The target is shikimate kinase from Bacillota.

Target sequence: MTGNIVLCGFMGCGKTSVGRRAAKLLGRELCDLDKYIEQREGLSITEIFARFGEQGFRQREARAVEEVSRQAGLVVASGGGTVLFPHNVELFHQNGAVILFLDVPLPALQERLKNDKRRPLLQKPNRRQVIEELFYQRAPLYRAAADITVDAGAPPVVVARRIVNLGL

Starting minibinder sequence: MAEKEFKKLMKKLIKSKNPKLVRYGKFYKRFYKKIEKENDKKTKKFYFAQNSKYMKYLLKIYQ

Co-folded model of the target and the binder:
Amino acid sequence: MTGNIVLCGFMGCGKTSVGRRAAKLLGRELCDLDKYIEQREGLSITEIFARFGEQGFRQREARAVEEVSRQAGLVVASGGGTVLFPHNVELFHQNGAVILFLDVPLPALQERLKNDKRRPLLQKPNRRQVIEELFYQRAPLYRAAADITVDAGAPPVVVARRIVNLGL
Amino acid sequence: MAEKEFKKLMKKLIKSKNPKLVRYGKFYKRFYKKIEKENDKKTKKFYFAQNSKYMKYLLKIYQ
Repeated sequence: MTGNIVLCGFMGCGKTSVGRRAAKLLGRELCDLDKYIEQREGLSITEIFARFGEQGFRQREARAVEEVSRQAGLVVASGGGTVLFPHNVELFHQNGAVILFLDVPLPALQERLKNDKRRPLLQKPNRRQVIEELFYQRAPLYRAAADITVDAGAPPVVVARRIVNLGL
Repeated sequence: MAEKEFKKLMKKLIKSKNPKLVRYGKFYKRFYKKIEKENDKKTKKFYFAQNSKYMKYLLKIYQ
């Protein structure tokens, strides 16, 4: 059976955009995990945090991962924290998934995010420092969780082709 | 300190009579081996603290 491909990485790494293109090239479906959680719960991610707290969200995320991991032939765009919890990594692996870290160099992330108007924490004068701190905090964890690191410092179509060329 | 608390909680999960908690504890033990080699103390502190919060939550809801 065709195992799932799970994309993880820092904000701005292109999990959804790269994932969509890779899924199309491979003839697979894209699963955006955050949207899957919202659909399953009937609530936005923000509402889930407000009602149930972060840990309640993590529990619902784990249930979603369990359900998604049992499907086959998906490209999964995971949430920013999904693979930072060992139970999610193991659930994906138990059903044969390969986890890919979309590694974007810090300078490229700074450039991609410099005009970002969607993320409130990036709408402050210290955004460059915030991005740098989060990057150094989390990049080693994504790398440790992943099976393969993919150079994602290129446009989404180029990165998607690199994923296809892995022959998964 | 954060690492010691993480290990204490991980062991408590593994020694639980609830099979679901034991399963989670084994997942955490396996990944712990990957992370203990990480040299960046801030990275490790973040990881240990975040996952300790979730392990405490698991103990609360399954007890």

All structures and binding outcomes described here are computational predictions, and none has been measured.

The first candidate puts tryptophan in place of the binder's Phe27, which rests on the target's Pro86, His87 and Glu90, and glutamate in place of Lys53, which only grazes the target's Gln55. Predicted binding shows a large gain over the starting design, and both substitutions carry forward. Trp27 trades Pro86 for Leu91, binder Tyr28 now packs against His87, and Glu53 stays peripheral. The larger ring plausibly covers this patch better, though the two effects cannot be separated.

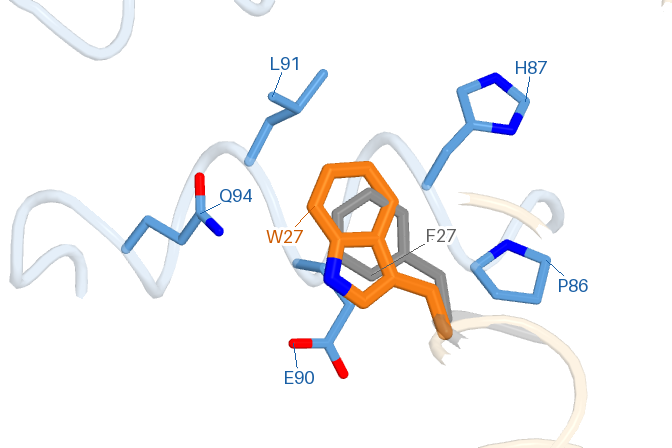
Tryptophan in place of Phe27 near Pro86, His87, Glu90 and Leu91, with the old side chain gray, the new one orange and target residues blue. These views use one predicted model apiece and draw its polar contacts as dashes; the text counts only contacts that most of the models share.

Next, arginine replaces Tyr57, which lies against the target's Gln55 and Gln59 and hydrogen-bonds to the latter, and methionine replaces Ile61, which brushes Gln59. This candidate is predicted to perform far worse than the best design so far. No reliable bound arrangement emerges. Losing the ring while bringing a positive charge toward the target's Arg58 may contribute.

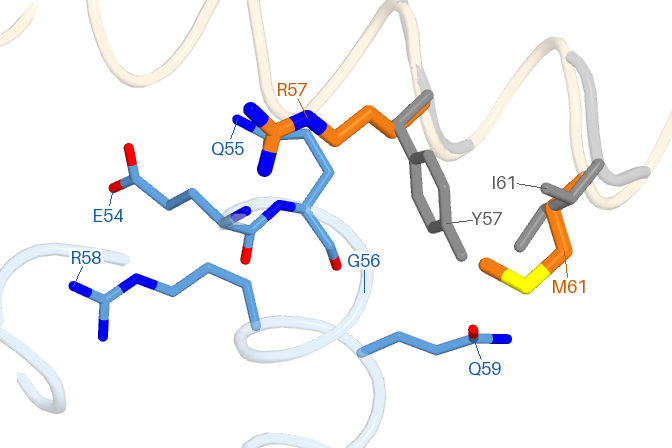
Arginine and methionine in place of Tyr57 and Ile61, overlaid on the earlier pose near target Gln55, Arg58 and Gln59.

Another candidate has leucine in place of Phe46, which contacts the target's Gln137 and Leu141, and phenylalanine in place of Tyr57. Predicted binding weakens. Both new residues keep their neighbors, but the hydrogen bond to Gln59 disappears, as does binder Tyr28's packing on His87. Either the missing hydroxyl or the smaller side chain at 46 could be responsible.

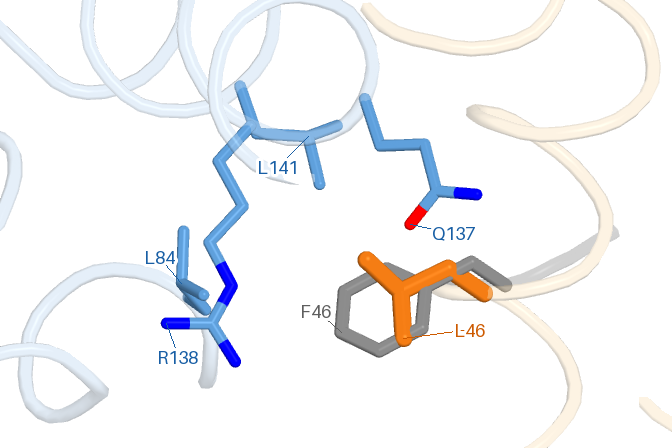
Leucine in place of Phe46, with target Leu84, Gln137, Arg138 and Leu141.

Serine takes the place of Trp27, which covers the target's His87, Glu90 and Leu91, while aspartate replaces Asn51, which touches the target's Phe85 and hydrogen-bonds to its Leu84 backbone. The best design so far is the better predicted binder by a wide margin. The candidate has no dependable placement. Serine offers little surface, and aspartate cannot donate a hydrogen bond as an amide can, so both are suspect.

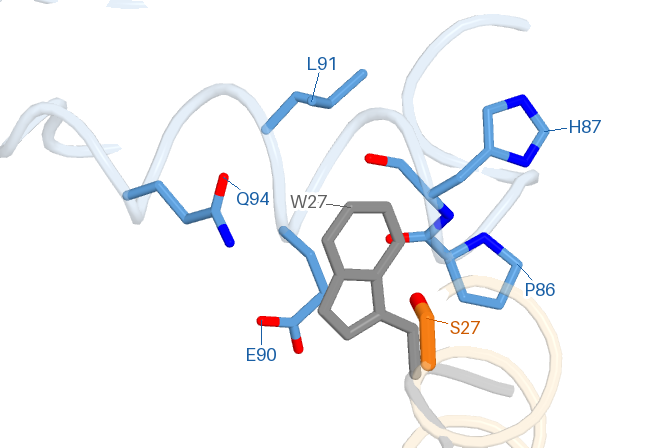
Serine in place of Trp27, overlaid on the earlier pose near target His87, Glu90 and Leu91.

Methionine in place of Thr43, which sits against the target's Leu141, is predicted to leave a much poorer binder. Met43 reaches Pro140 as well, but across the interface binder Trp27 loses Leu91 and Tyr28 loses its hold on His87. The longer side chain probably nudges the whole binder out of position.

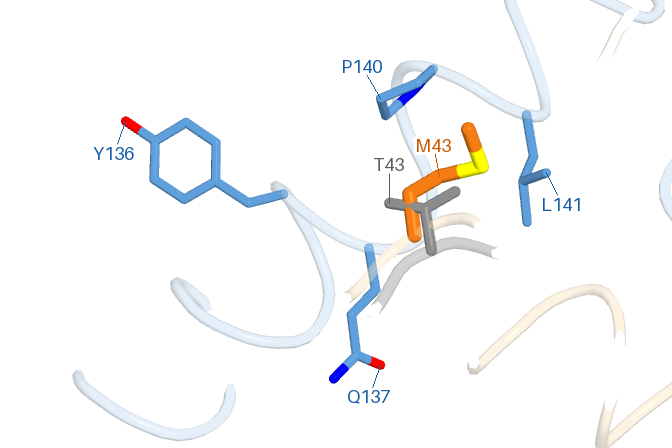
Methionine in place of Thr43, with target Tyr136, Gln137, Pro140 and Leu141.

The binder's Lys34 touches the target's Ala144 and hydrogen-bonds to its backbone. With glutamine in its place, modelled binding falls far below the best design so far. No trustworthy complex is predicted. Lysine's reach and charge may suit the exposed carbonyls at this target helix's end.

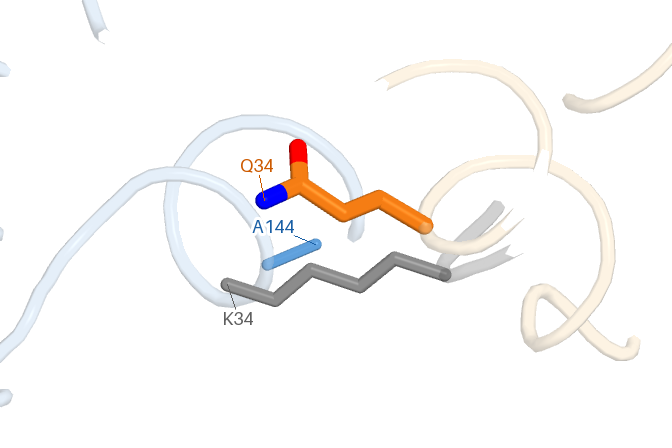
Glutamine in place of Lys34, overlaid on the earlier pose beside target Ala144.

Threonine replaces Tyr28, which packs against the target's Pro86 and His87 and hydrogen-bonds to the histidine, and asparagine replaces Phe46, the neighbor of target Gln137 and Leu141. The candidate is expected to perform much worse, and its position on the target is uncertain. Exchanging both rings for small polar groups probably removes too much buried surface, although neither substitution is tested alone.

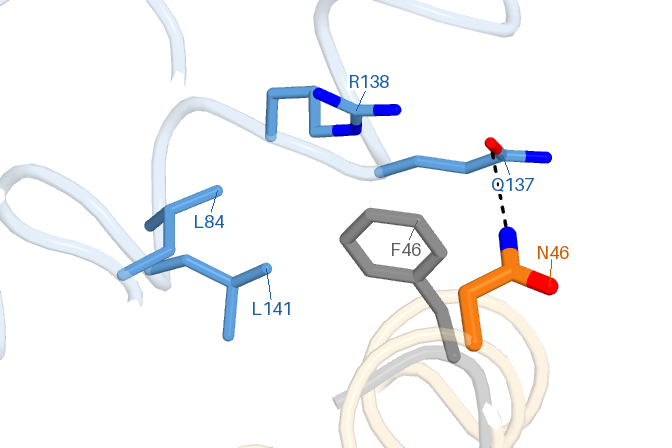
Asparagine in place of Phe46, with target Leu84, Gln137, Arg138 and Leu141.

With threonine in place of Glu53, which hardly meets the target's Gln55, predicted binding strength drops. Thr53 actually sits more closely against Gln55, so the contacts do not explain the loss. Threonine's weaker preference for helices is one possibility.

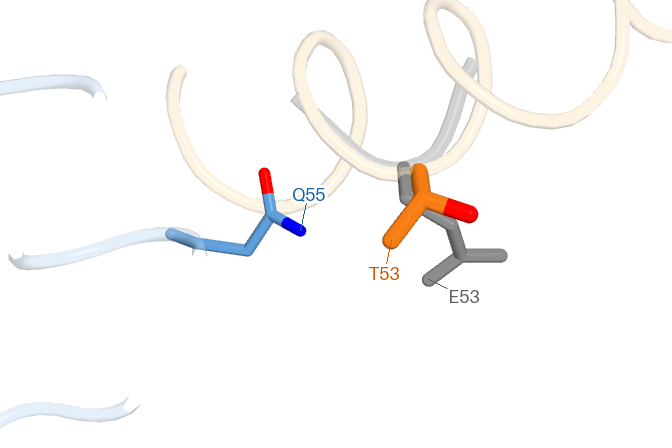
Threonine in place of Glu53, beside target Gln55.

Glutamate is tried in place of Gln50, which leans on the target's Phe85. The better predicted binder is the best design so far. Glu50 keeps Phe85, and binder Thr43 gains a hydrogen bond to the Tyr136 backbone, but the new carboxylate lies near the target's Glu54. Repulsion likely outweighs the added bond.

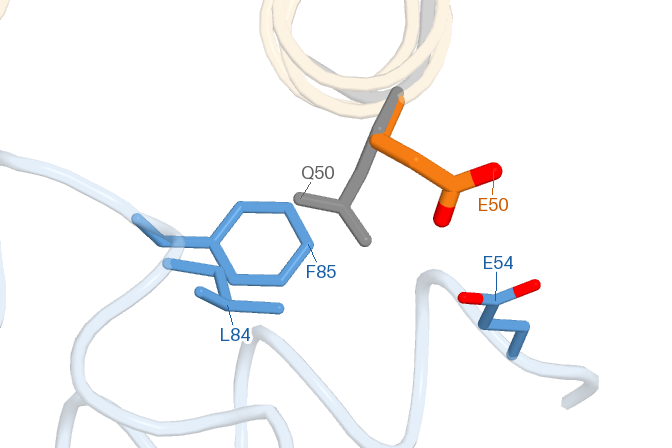
Glutamate in place of Gln50, with target Glu54, Leu84 and Phe85.

Phenylalanine in place of Arg30, which forms a salt bridge with the target's Glu90, is predicted to make a far poorer binder. The model finds no convincing way to dock it. A neutral ring cannot pair with the carboxylate, which probably accounts for the loss.

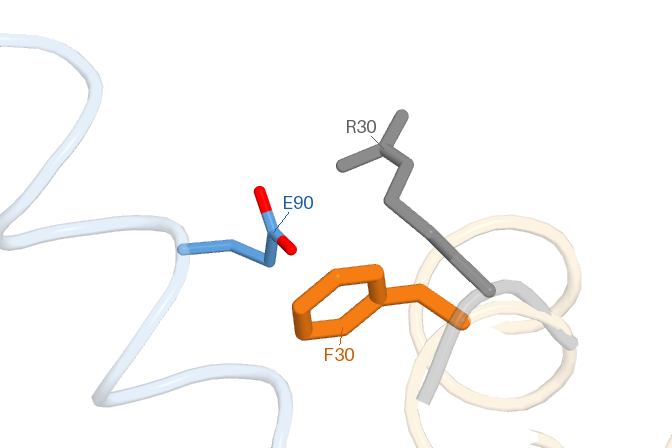
Phenylalanine in place of Arg30, overlaid on the earlier pose beside target Glu90.

Leucine replaces Ile35, which skims the target's Leu141 and Ala144, and aspartate replaces Glu53, at the fringe near target Gln55. The computed result is a loss relative to the best design so far. Leu35 settles against Leu141 and Asp53 stays marginal, while binder Tyr28 stops packing on His87. A small shift of the binder, or aspartate's poor fit in helices, might explain it.

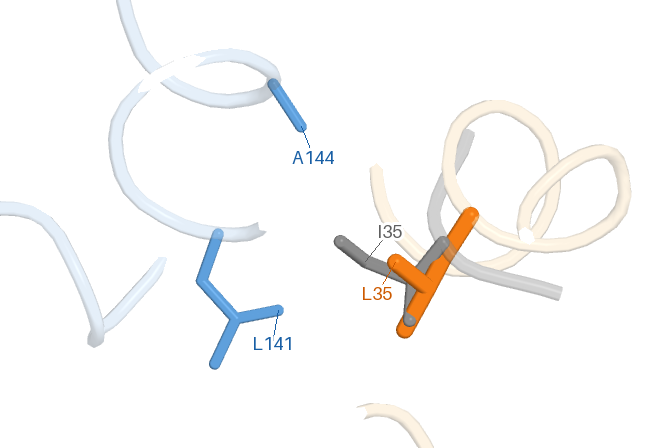
Leucine in place of Ile35, with target Leu141 and Ala144.

With phenylalanine in place of Tyr47, which lies on the target's Pro86 and Leu141, the candidate is predicted to perform better, and it becomes the best design so far. Phe47 keeps both partners, while binder Thr43 and Gln50 gain hydrogen bonds to the backbones of Tyr136 and Leu84, respectively. Removing a hydroxyl from this nonpolar patch likely lets the helix seat more snugly.

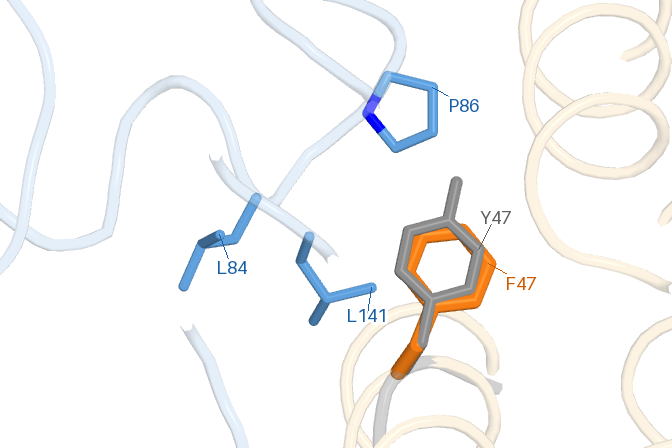
Phenylalanine in place of Tyr47, with target Leu84, Pro86 and Leu141.

Lysine replaces Arg30, the partner of target Glu90, and alanine replaces Thr43, which now hydrogen-bonds to the target's Tyr136 and Gln137 backbones and touches Gln137, Pro140 and Leu141. Predicted binding holds about level, and neither substitution is kept. Lys30 preserves the salt bridge, and Ala43 retains Pro140 and Leu141 without the hydrogen bonds. Binder Asp40 picks up Pro140, while Phe31 loses Ala144 and both Phe46 and Gln50 lose Leu84. Charge at 30 and compactness at 43 appear to matter more than exact identity.

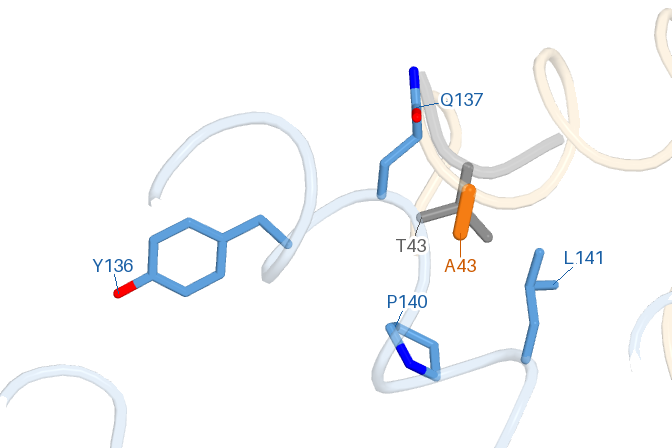
Alanine in place of Thr43, with target Tyr136, Gln137, Pro140 and Leu141.

Aspartate goes in place of Glu38, a loop residue touching the target's Pro140, and glutamine in place of Asn51, which meets target Leu84 and Phe85. The best design so far is by far the better predicted binder. Asp38 scarcely reaches Pro140. Gln51 keeps the asparagine's contacts, but binder Tyr28 lets go of His87 and Gln50 loses its Leu84 bond. The longer amide may displace its neighbors, though the shortened loop residue could share the blame.

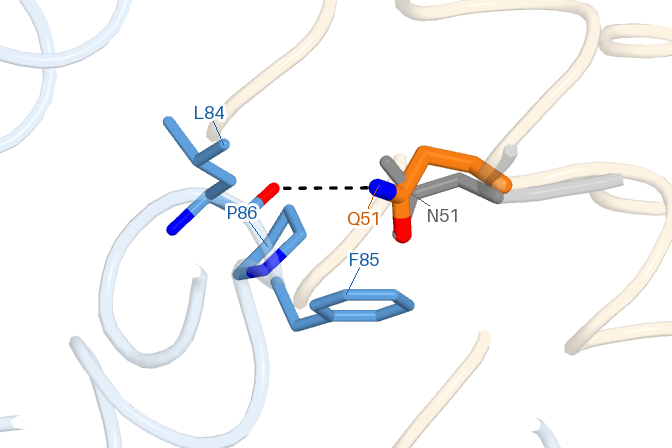
Glutamine in place of Asn51, with target Leu84, Phe85 and Pro86.

Tyrosine in place of Arg30, the salt-bridge partner of target Glu90, is predicted to leave a much weaker binder. Tyr30 makes no consistent contact. Binder Ile35 gains Leu141, but Gln50 loses its Leu84 bond and Tyr54 loses Gln55. As with phenylalanine, the missing positive charge is the likely cause.

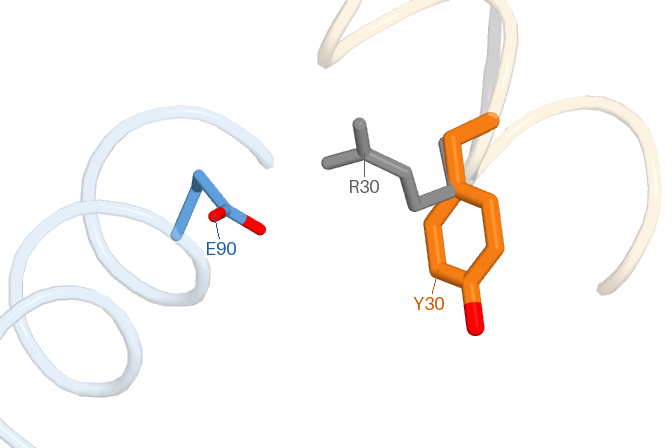
Tyrosine in place of Arg30, beside target Glu90.

Leucine replaces Phe46, which now spans the target's Leu84, Gln137, Arg138 and Leu141, and arginine replaces Gln50, which touches target Phe85 and bonds to the Leu84 backbone. Modelled binding is a step down from the best design so far. Leu46 keeps only Leu141, and Arg50 keeps Phe85 but loses the bond and approaches the target's Arg58 and Arg138. Binder Lys42 gains Gln137, while Thr43 loses its Tyr136 bond. Thinner packing and charge repulsion may both contribute.

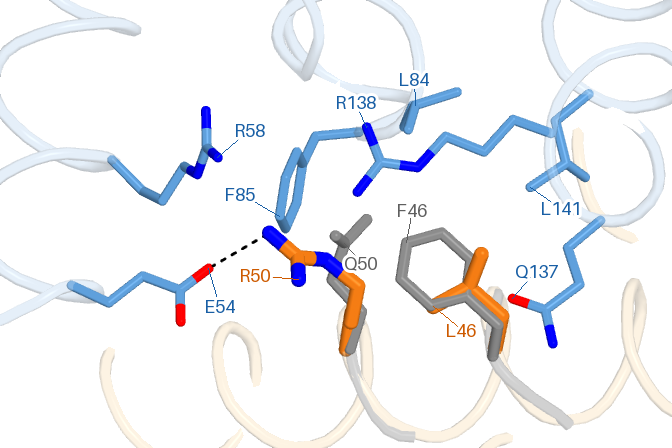
Leucine and arginine in place of Phe46 and Gln50, with target Arg58, Leu84, Phe85, Gln137, Arg138 and Leu141.

The best design overall carries Trp27, Phe47 and Glu53. It is predicted to bind far better than the starting design, with a confidently modelled interface.

Final sequence: MAEKEFKKLMKKLIKSKNPKLVRYGKWYKRFYKKIEKENDKKTKKFFFAQNSEYMKYLLKIYQ

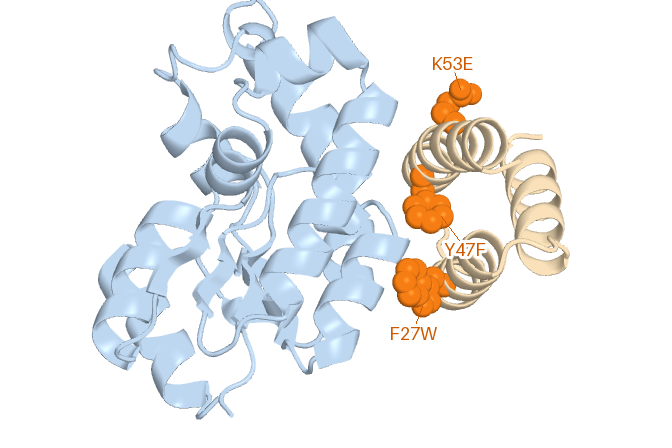
The final complex, with the target pale blue, the binder pale orange and side chains that differ from the start as orange spheres.

The predictions favor aromatic side chains from the binder's second and third helices over the target's Phe85, Pro86, His87 and Leu141. Trp27 reaches target Leu91, Tyr24 and Tyr28 meet His87, Phe31 covers Pro86, Ala144 and Ala145, and Phe46 and Phe47 lie on Leu141, with position 47 better off without a hydroxyl. Tyr54 and Tyr57 cover the target's Gln55 and Gln59.

Around these rings, the models favor a positive residue at binder position 30 for target Glu90, a compact one at 43, and neutral amides, Gln50 and Asn51, for the target's Leu84 backbone. Lys34 and Glu53 are worth keeping, although neither shows a clear contact in the final model. The predictions argue against shrinking the aromatics, placing a ring at 30 or a long side chain at 43, and putting either charge at 50, where the target presents both Glu54 and nearby arginines.